Scientist: The surface this nanobody covers is mostly helical, part of a helix-turn-helix transcriptional regulator from Escherichia coli.

The target sequence is: ASPMSESLLKRKLREEKTSFSQILLDIRMHNARQLVFSKLSVNQISIRCGYASTAYFISVFRQYYGITPCQMFINQTMSVENRPSAQRSMQVSV

The starting nanobody is: QVQLVESGGGLVQAGGSLRLSCAASGFIGFIGVMGWYRQAPGKQRELVAAITGGGGTTYGDSVKGRFTISRGNAKNTVYLQMNSLSVEDTAVYYCARLLLLDDSGRPIGKPGYWGQGTQVTVSS

Predicted complex (target, then binder):
């Protein structure tokens, strides 16, 4: 195989750096989603996910998921309350 | 192995319409901000439209009122309905996954992923 040209190498490196930023955003949002159901405040979640501003974090979260962290918590809570009793029974079967 | 695959490009007469589709795969969790860019010969790639996970949209000035961006039910598919096409709309159209939009609806940072592009040619 031919050696990669300097121009092609530079383009590939920029593309990898851009992909890294997207991967980092995806990881941060995945972690944030998991923490929505913890006992942490939204401020504490934002700090844990690497954001200096809670308002900015909420904006990013909403753009990513379409709803705010609070809305996501509310939606999940409503879904759990509507789940069949059988699933609750299995979780209590200690 | 994130992939963005565009379809729907082609040749159309001025005044006509086209609908572009973009299917996204390989995303973990997903969806985020998606958009369409275009690049005409000899010009820089420019934003055409973007859509957030919540359905908020933004449009380039030259396409407002003529183009509509939307998401499919699966949320990993994005469409661009292009109406009242003119020769100035001739370009390669690229689907892109964006990081964020600012308060004015403009992209913050460079898109994380690009498709290979689909040609749209508008004849007089």

Numbering runs sequentially along each chain, with no antibody scheme. Where do they meet?

Colleague: The structures and binding effects are all computed, and none is measured. One patch of the target includes Q22, L25 and acidic D26, and another includes V60, Q63 and Y64. The nanobody's CDR3 loop spans both, while its CDR1 and CDR2 loops make backbone hydrogen bonds to the second.

Scientist: The starting design is our reference until something beats it. The first step is R97→W with G112→S, both in CDR3. R97 forms a salt bridge with target D26, hydrogen-bonds to Y64 and rests against Q22; G112 grazes target T18, S19 and Q22. What happens?

Colleague: Predicted affinity falls sharply, and no reliable binding geometry emerges. Tryptophan cannot replace arginine's charge pairing, a plausible cause, though the serine may contribute.

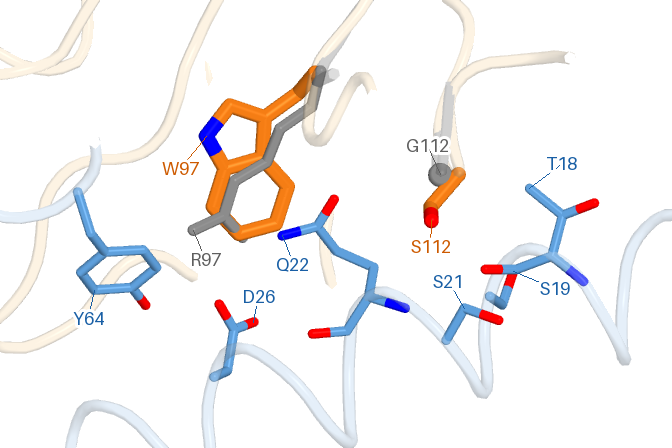
R97→W and G112→S overlaid on the reference pose, with old side chains gray, new ones orange and target residues, including Q22, D26 and Y64, blue. Dashes in these pictures mark polar contacts in a single prediction; the description keeps to bonds found in a majority of the models.

Scientist: What about F30→G in CDR1 with L98→G in CDR3? F30 brushes target Y64, and L98 brushes target Q22.

Colleague: The pair is predicted to diminish binding, and its contacts are uncertain. Trading two bulky side chains for glycine may leave the loops too flexible.

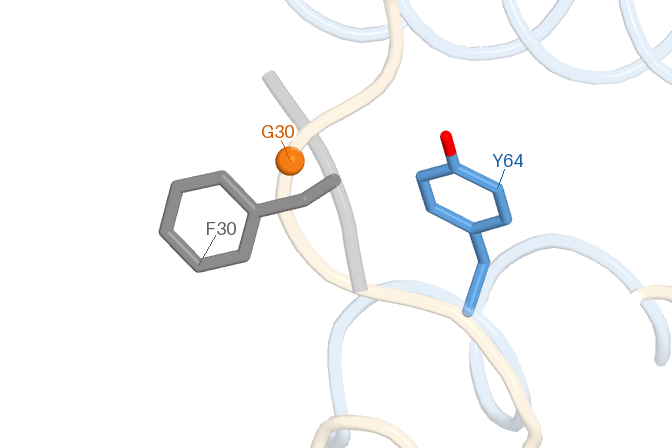
F30→G beside target Y64.

Scientist: Next come I31→L and G112→P. I31, in CDR1, lightly touches target Y64, while G112 skims target T18, S19 and Q22.

Colleague: This variant comes out behind in the prediction, with no dependable placement. Proline may forbid a backbone shape that glycine allows, but its effect cannot be separated from the leucine's.

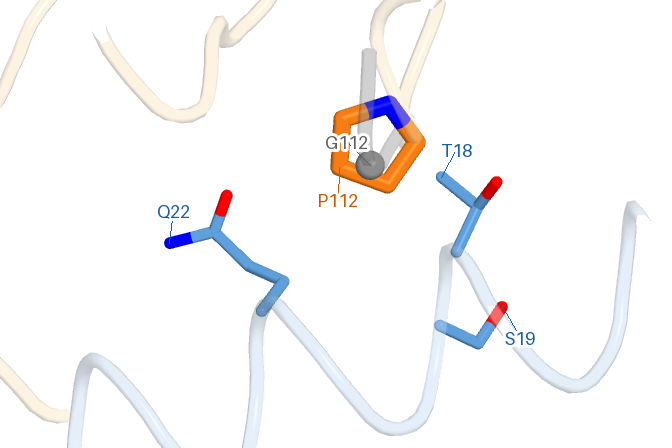
G112→P near target T18, S19 and Q22.

Scientist: And R97→Y with Y113→L? Both original CDR3 residues lie against target Q22, and R97 also bonds to target D26 and Y64.

Colleague: Predicted affinity decreases greatly. The arrangement is unresolved, but tyrosine lacks the charge to pair with D26, and leucine offers a smaller packing surface than the ring it replaces. Either could matter.

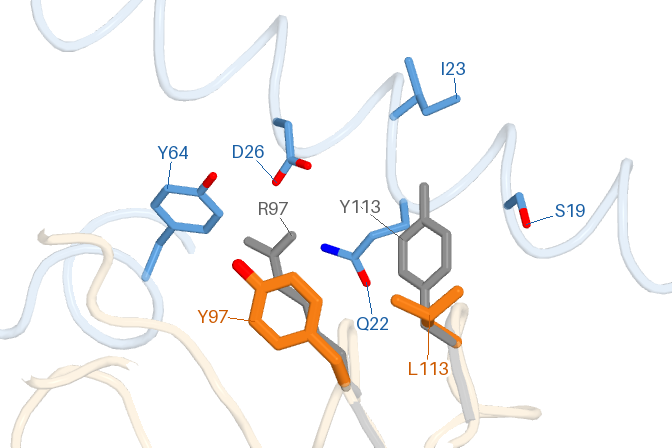
R97→Y and Y113→L overlaid on the reference pose near target Q22, I23, D26 and Y64.

Scientist: Suppose F30→G comes with I108→P. F30 grazes target Y64, and I108, in CDR3, has no lasting contact with the target.

Colleague: That is expected to reduce affinity severely. No trustworthy complex is available to explain it, though proline might distort CDR3 even from outside the interface.

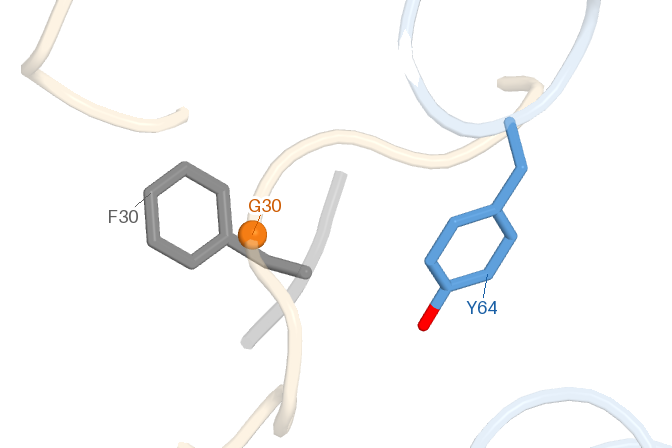
F30→G overlaid on the reference pose beside target Y64.

Scientist: How does I28→W fare with R97→M? I28, in CDR1, just reaches target Y64, while R97 engages target Q22, D26 and Y64.

Colleague: It comes out far behind in the prediction, without a settled orientation. Methionine is long and flexible like arginine but neutral, so the salt bridge is a likely loss. The bulky tryptophan could also interfere.

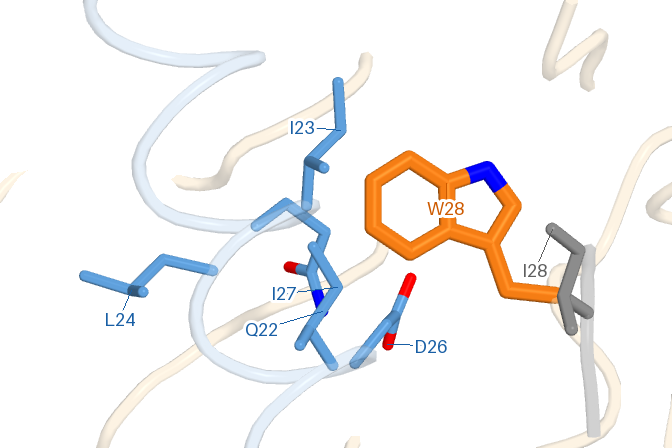
I28→W overlaid on the reference pose near target Q22, I23, D26 and I27.

Scientist: What if R97→M is paired with I31→L? That changes the partner of target D26 and a light contact with target Y64.

Colleague: Predicted affinity falls steeply, and the contacts cannot be assigned. I31→L does less harm alongside G112→P, which suggests that losing the arginine is the heavier cost.

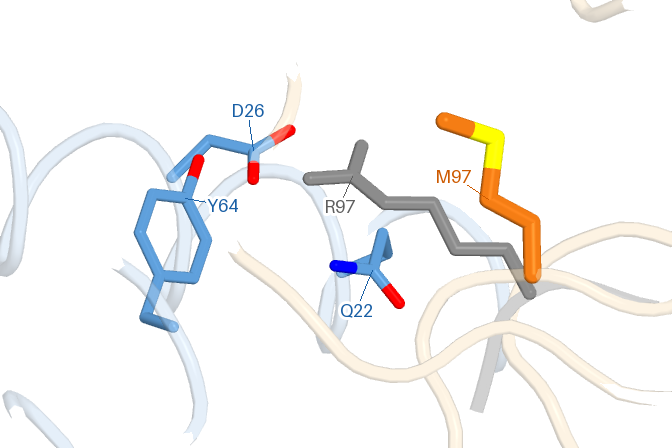
R97→M overlaid on the reference pose near target Q22, D26 and Y64.

Scientist: The next step combines G53→A and R97→S. G53, in CDR2, bonds backbone to backbone with target Q63, and R97 pairs with target D26.

Colleague: These mutations are predicted to diminish binding greatly, leaving no clear docking position. Serine is short and uncharged, so it probably leaves D26 unpaired, and alanine may strain the CDR2 turn.

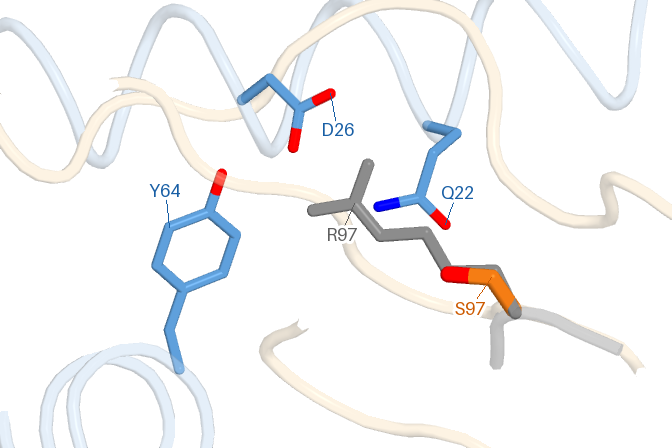
R97→S overlaid on the reference pose near target Q22, D26 and Y64.

Scientist: And T52→H with R97→F? T52, in CDR2, rests against target Q63, while R97 contacts target Q22, D26 and Y64.

Colleague: Predicted affinity decreases by a wide margin, with no credible pose. Phenylalanine's ring supplies neither of arginine's polar bonds, and histidine may crowd Q63.

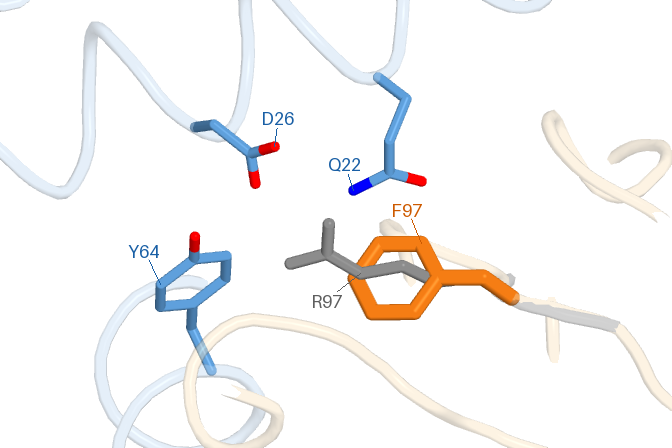
R97→F overlaid on the reference pose near target Q22, D26 and Y64.

Scientist: Consider G32→A in CDR1 and L101→F in CDR3. Both originals hydrogen-bond through their backbones, G32 to target Y64 and L101 to target Q63.

Colleague: Together they are expected to reduce affinity. The new geometry is uncertain, but added bulk could push either backbone out of bonding range.

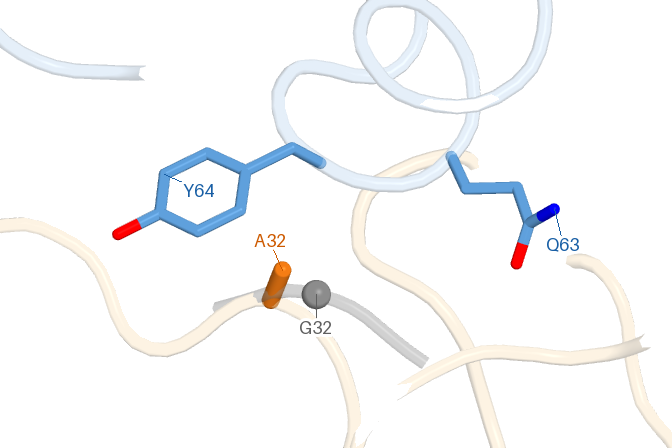
G32→A beside target Q63 and Y64.

Scientist: What about G32→Y with G54→S? G32 has that backbone bond to target Y64, and G54, in CDR2, skims target Q63 and G66.

Colleague: Predicted affinity falls, and the nanobody has no well-defined placement. These loops may need glycine's small size or flexibility, although neither mutation is isolated.

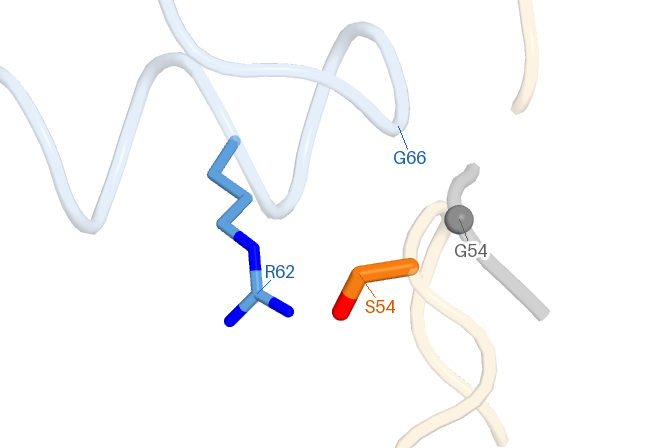
G54→S near target R62 and G66.

Scientist: Now take F30→G with D103→S. F30 brushes target Y64, and D103, in CDR3, makes no consistent target contact.

Colleague: This pair is predicted to boost binding and becomes the reference. The backbone of G30 hydrogen-bonds to target Y64, while S103 still has no stable partner. Glycine may let CDR1 settle closer, but F30→G also appears in two losing variants, so its companion seems to matter. Removing the negative charge at 103 could contribute too.

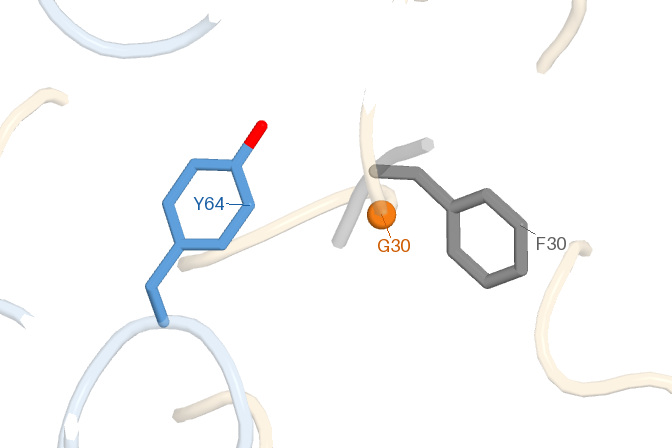
F30→G next to target Y64.

Scientist: From that reference, what do I31→N and K110→R do? I31 now lacks a regular contact, and K110, in CDR3, sits near the similarly positive target R14.

Colleague: Predicted affinity rises, and both are carried forward. N31 hydrogen-bonds to the backbone of target Y64 and lies against Y64 and Y65. Nanobody I28 shifts from target H30 to D26 and I27, and G54 gains a backbone bond to target Q63, while G30 and R97 lose their bonds to Y64. R110 remains near the like charge, so asparagine's amide is the likelier contributor, though that is an inference.

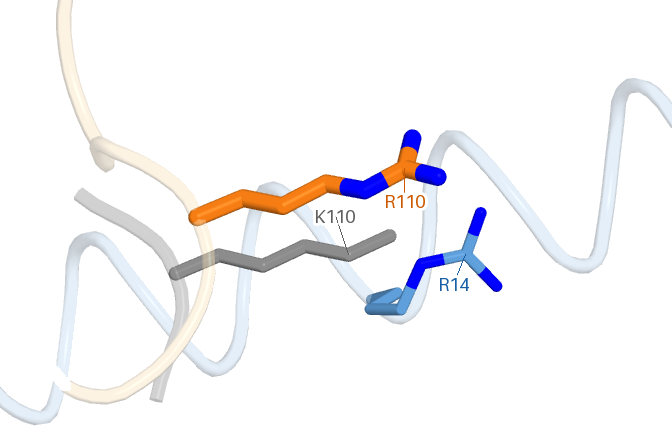
K110→R near target R14.

Scientist: Next are V33→Q and L98→Y. V33, in CDR1, grazes target Q63, and the backbone of L98 now hydrogen-bonds to target Q22.

Colleague: The variant comes out far behind in the prediction, with its contacts unresolved. Larger side chains may disturb how the loops support each other, including around neighbouring R97.

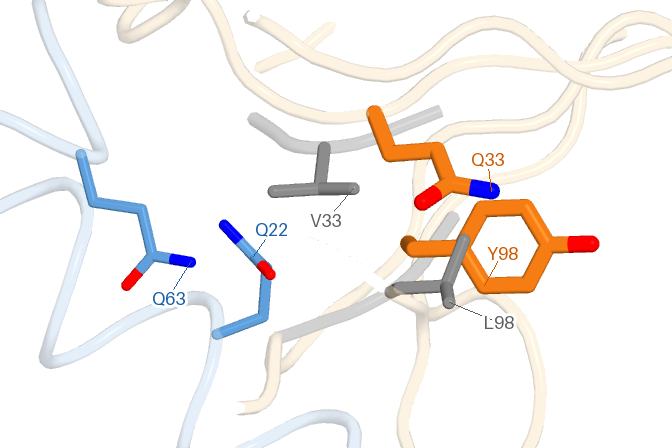
L98→Y and V33→Q near target Q22 and Q63.

Scientist: How about L99→P and I108→L, both in CDR3? L99 nestles against target S21, Q22 and L25, while I108 has no persistent contact.

Colleague: Predicted affinity increases, making this the reference. P99 only brushes target Q22, and L108 finds no steady partner. Elsewhere, nanobody F27 meets target I23, I28 regains target H30, and R97 bonds to the backbone of target Q22, while L98's bond and Y113's packing with Q22 disappear. Proline may hold CDR3 in a shape that helps other residues fit, though I108→L could share the credit.

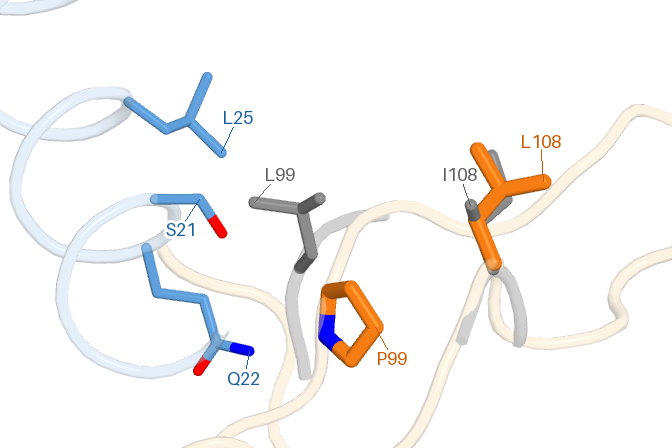
L99→P and I108→L with target S21, Q22 and L25.

Scientist: What follows from I28→W with N31→Q? I28 lies against target D26, I27 and H30, and N31 touches target Y64 and Y65, bonding to the Y64 backbone.

Colleague: They are expected to reduce affinity substantially. W28 keeps target D26 and I27 but loses H30, and Q31 retains only its packing against Y64. Nanobody F27 moves from target I23 to H30, and the bonds from G54 and R97 to the target backbone vanish, despite new contacts by nanobody G32 and V33. The larger residues probably displace a closely fitted CDR1.

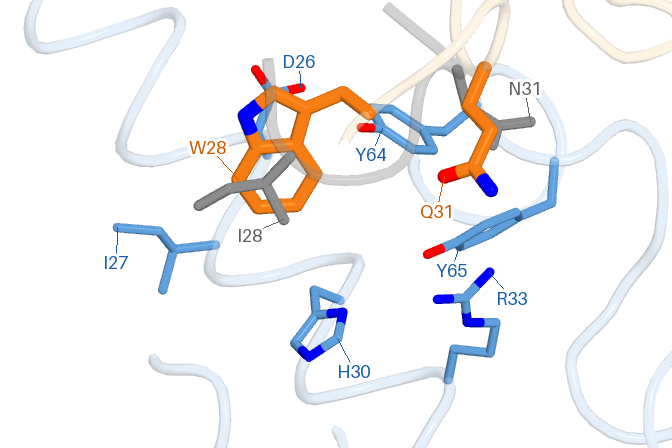
I28→W and N31→Q near target D26, I27, H30, Y64 and Y65.

Scientist: And R97→H with R110→S? R97 holds target Q22 and D26, while R110 lightly touches target T18 and Q22.

Colleague: Predicted affinity falls sharply, and no convincing complex emerges. Histidine is shorter than arginine and mostly neutral, so it probably cannot sustain the salt bridge. The serine's share is unknown.

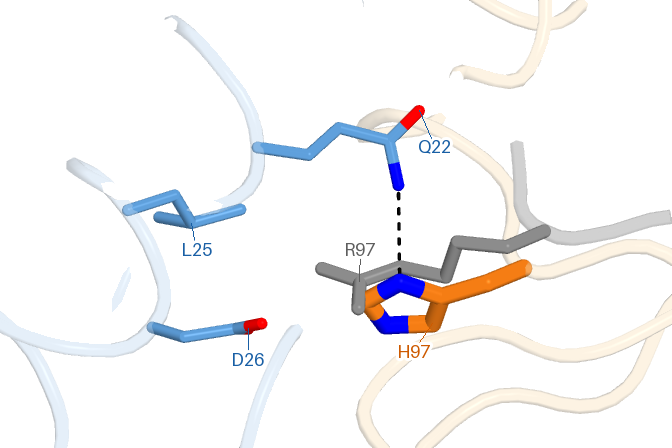
R97→H near target Q22, L25 and D26.

Scientist: What about F27→R with R110→T? F27, in CDR1, rests on target I23, and R110 skims target T18 and Q22.

Colleague: This step is predicted to diminish binding greatly. R27 has no lasting contact, whereas T110 keeps the same light touches. Nanobody I28 loses target I27 and H30, and N31 loses its bond to target Y64, although nanobody G32, G53 and R97 gain backbone bonds. A charged side chain likely suits hydrophobic I23 poorly and unsettles CDR1, but R110→T may also count.

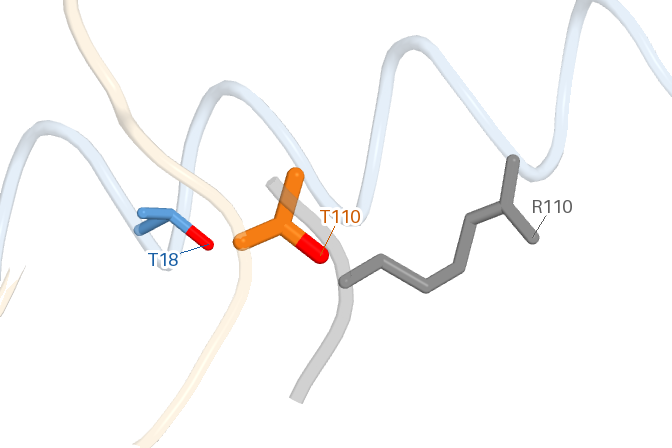
R110→T beside target T18.

Scientist: Which design is best overall?

Colleague: The one carrying F30→G, I31→N, L99→P, D103→S, I108→L and K110→R. Its predicted affinity is far above that of the start, and its interface is modelled with confidence.

Its sequence is: QVQLVESGGGLVQAGGSLRLSCAASGFIGGNGVMGWYRQAPGKQRELVAAITGGGGTTYGDSVKGRFTISRGNAKNTVYLQMNSLSVEDTAVYYCARLPLLDSSGRPLGRPGYWGQGTQVTVSS

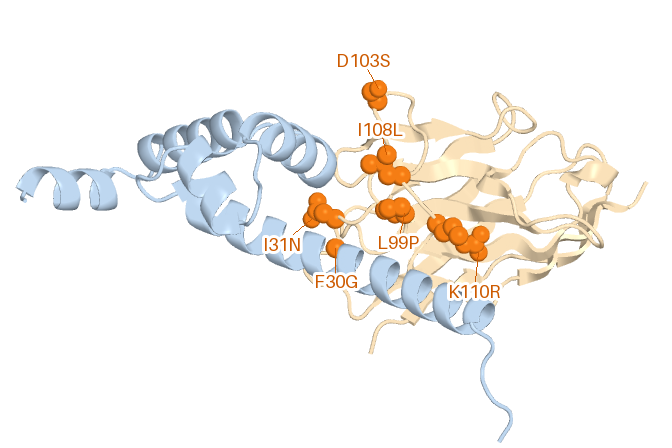
The whole final complex, with the target pale blue, the nanobody pale orange and side chains that differ from the start as orange spheres.

Scientist: So what does this target want from a binder?

Colleague: The predictions favor arginine at binder position 97, pairing with target D26 and bonding to the Q22 backbone. They favor hydrophobic side chains along the helices: F27 against target I23, I28 against target D26, I27 and H30, and L100 against target L25, V60 and Q63. The short amide of N31 suits the backbone of target Y64. Binder T52 and the backbones of G54 and L101 hold target Q63, while binder G112 and Y113 engage the region around target S19.

Since mutations come in pairs, lessons about single positions remain inferences. The most consistent is to avoid replacing R97, as every variant lacking it falls far behind in predicted affinity. The predictions also argue against enlarging I28 and N31 together, putting charge at 27, replacing L98, or adding side chains to binder glycines 32, 53, 54 and 112.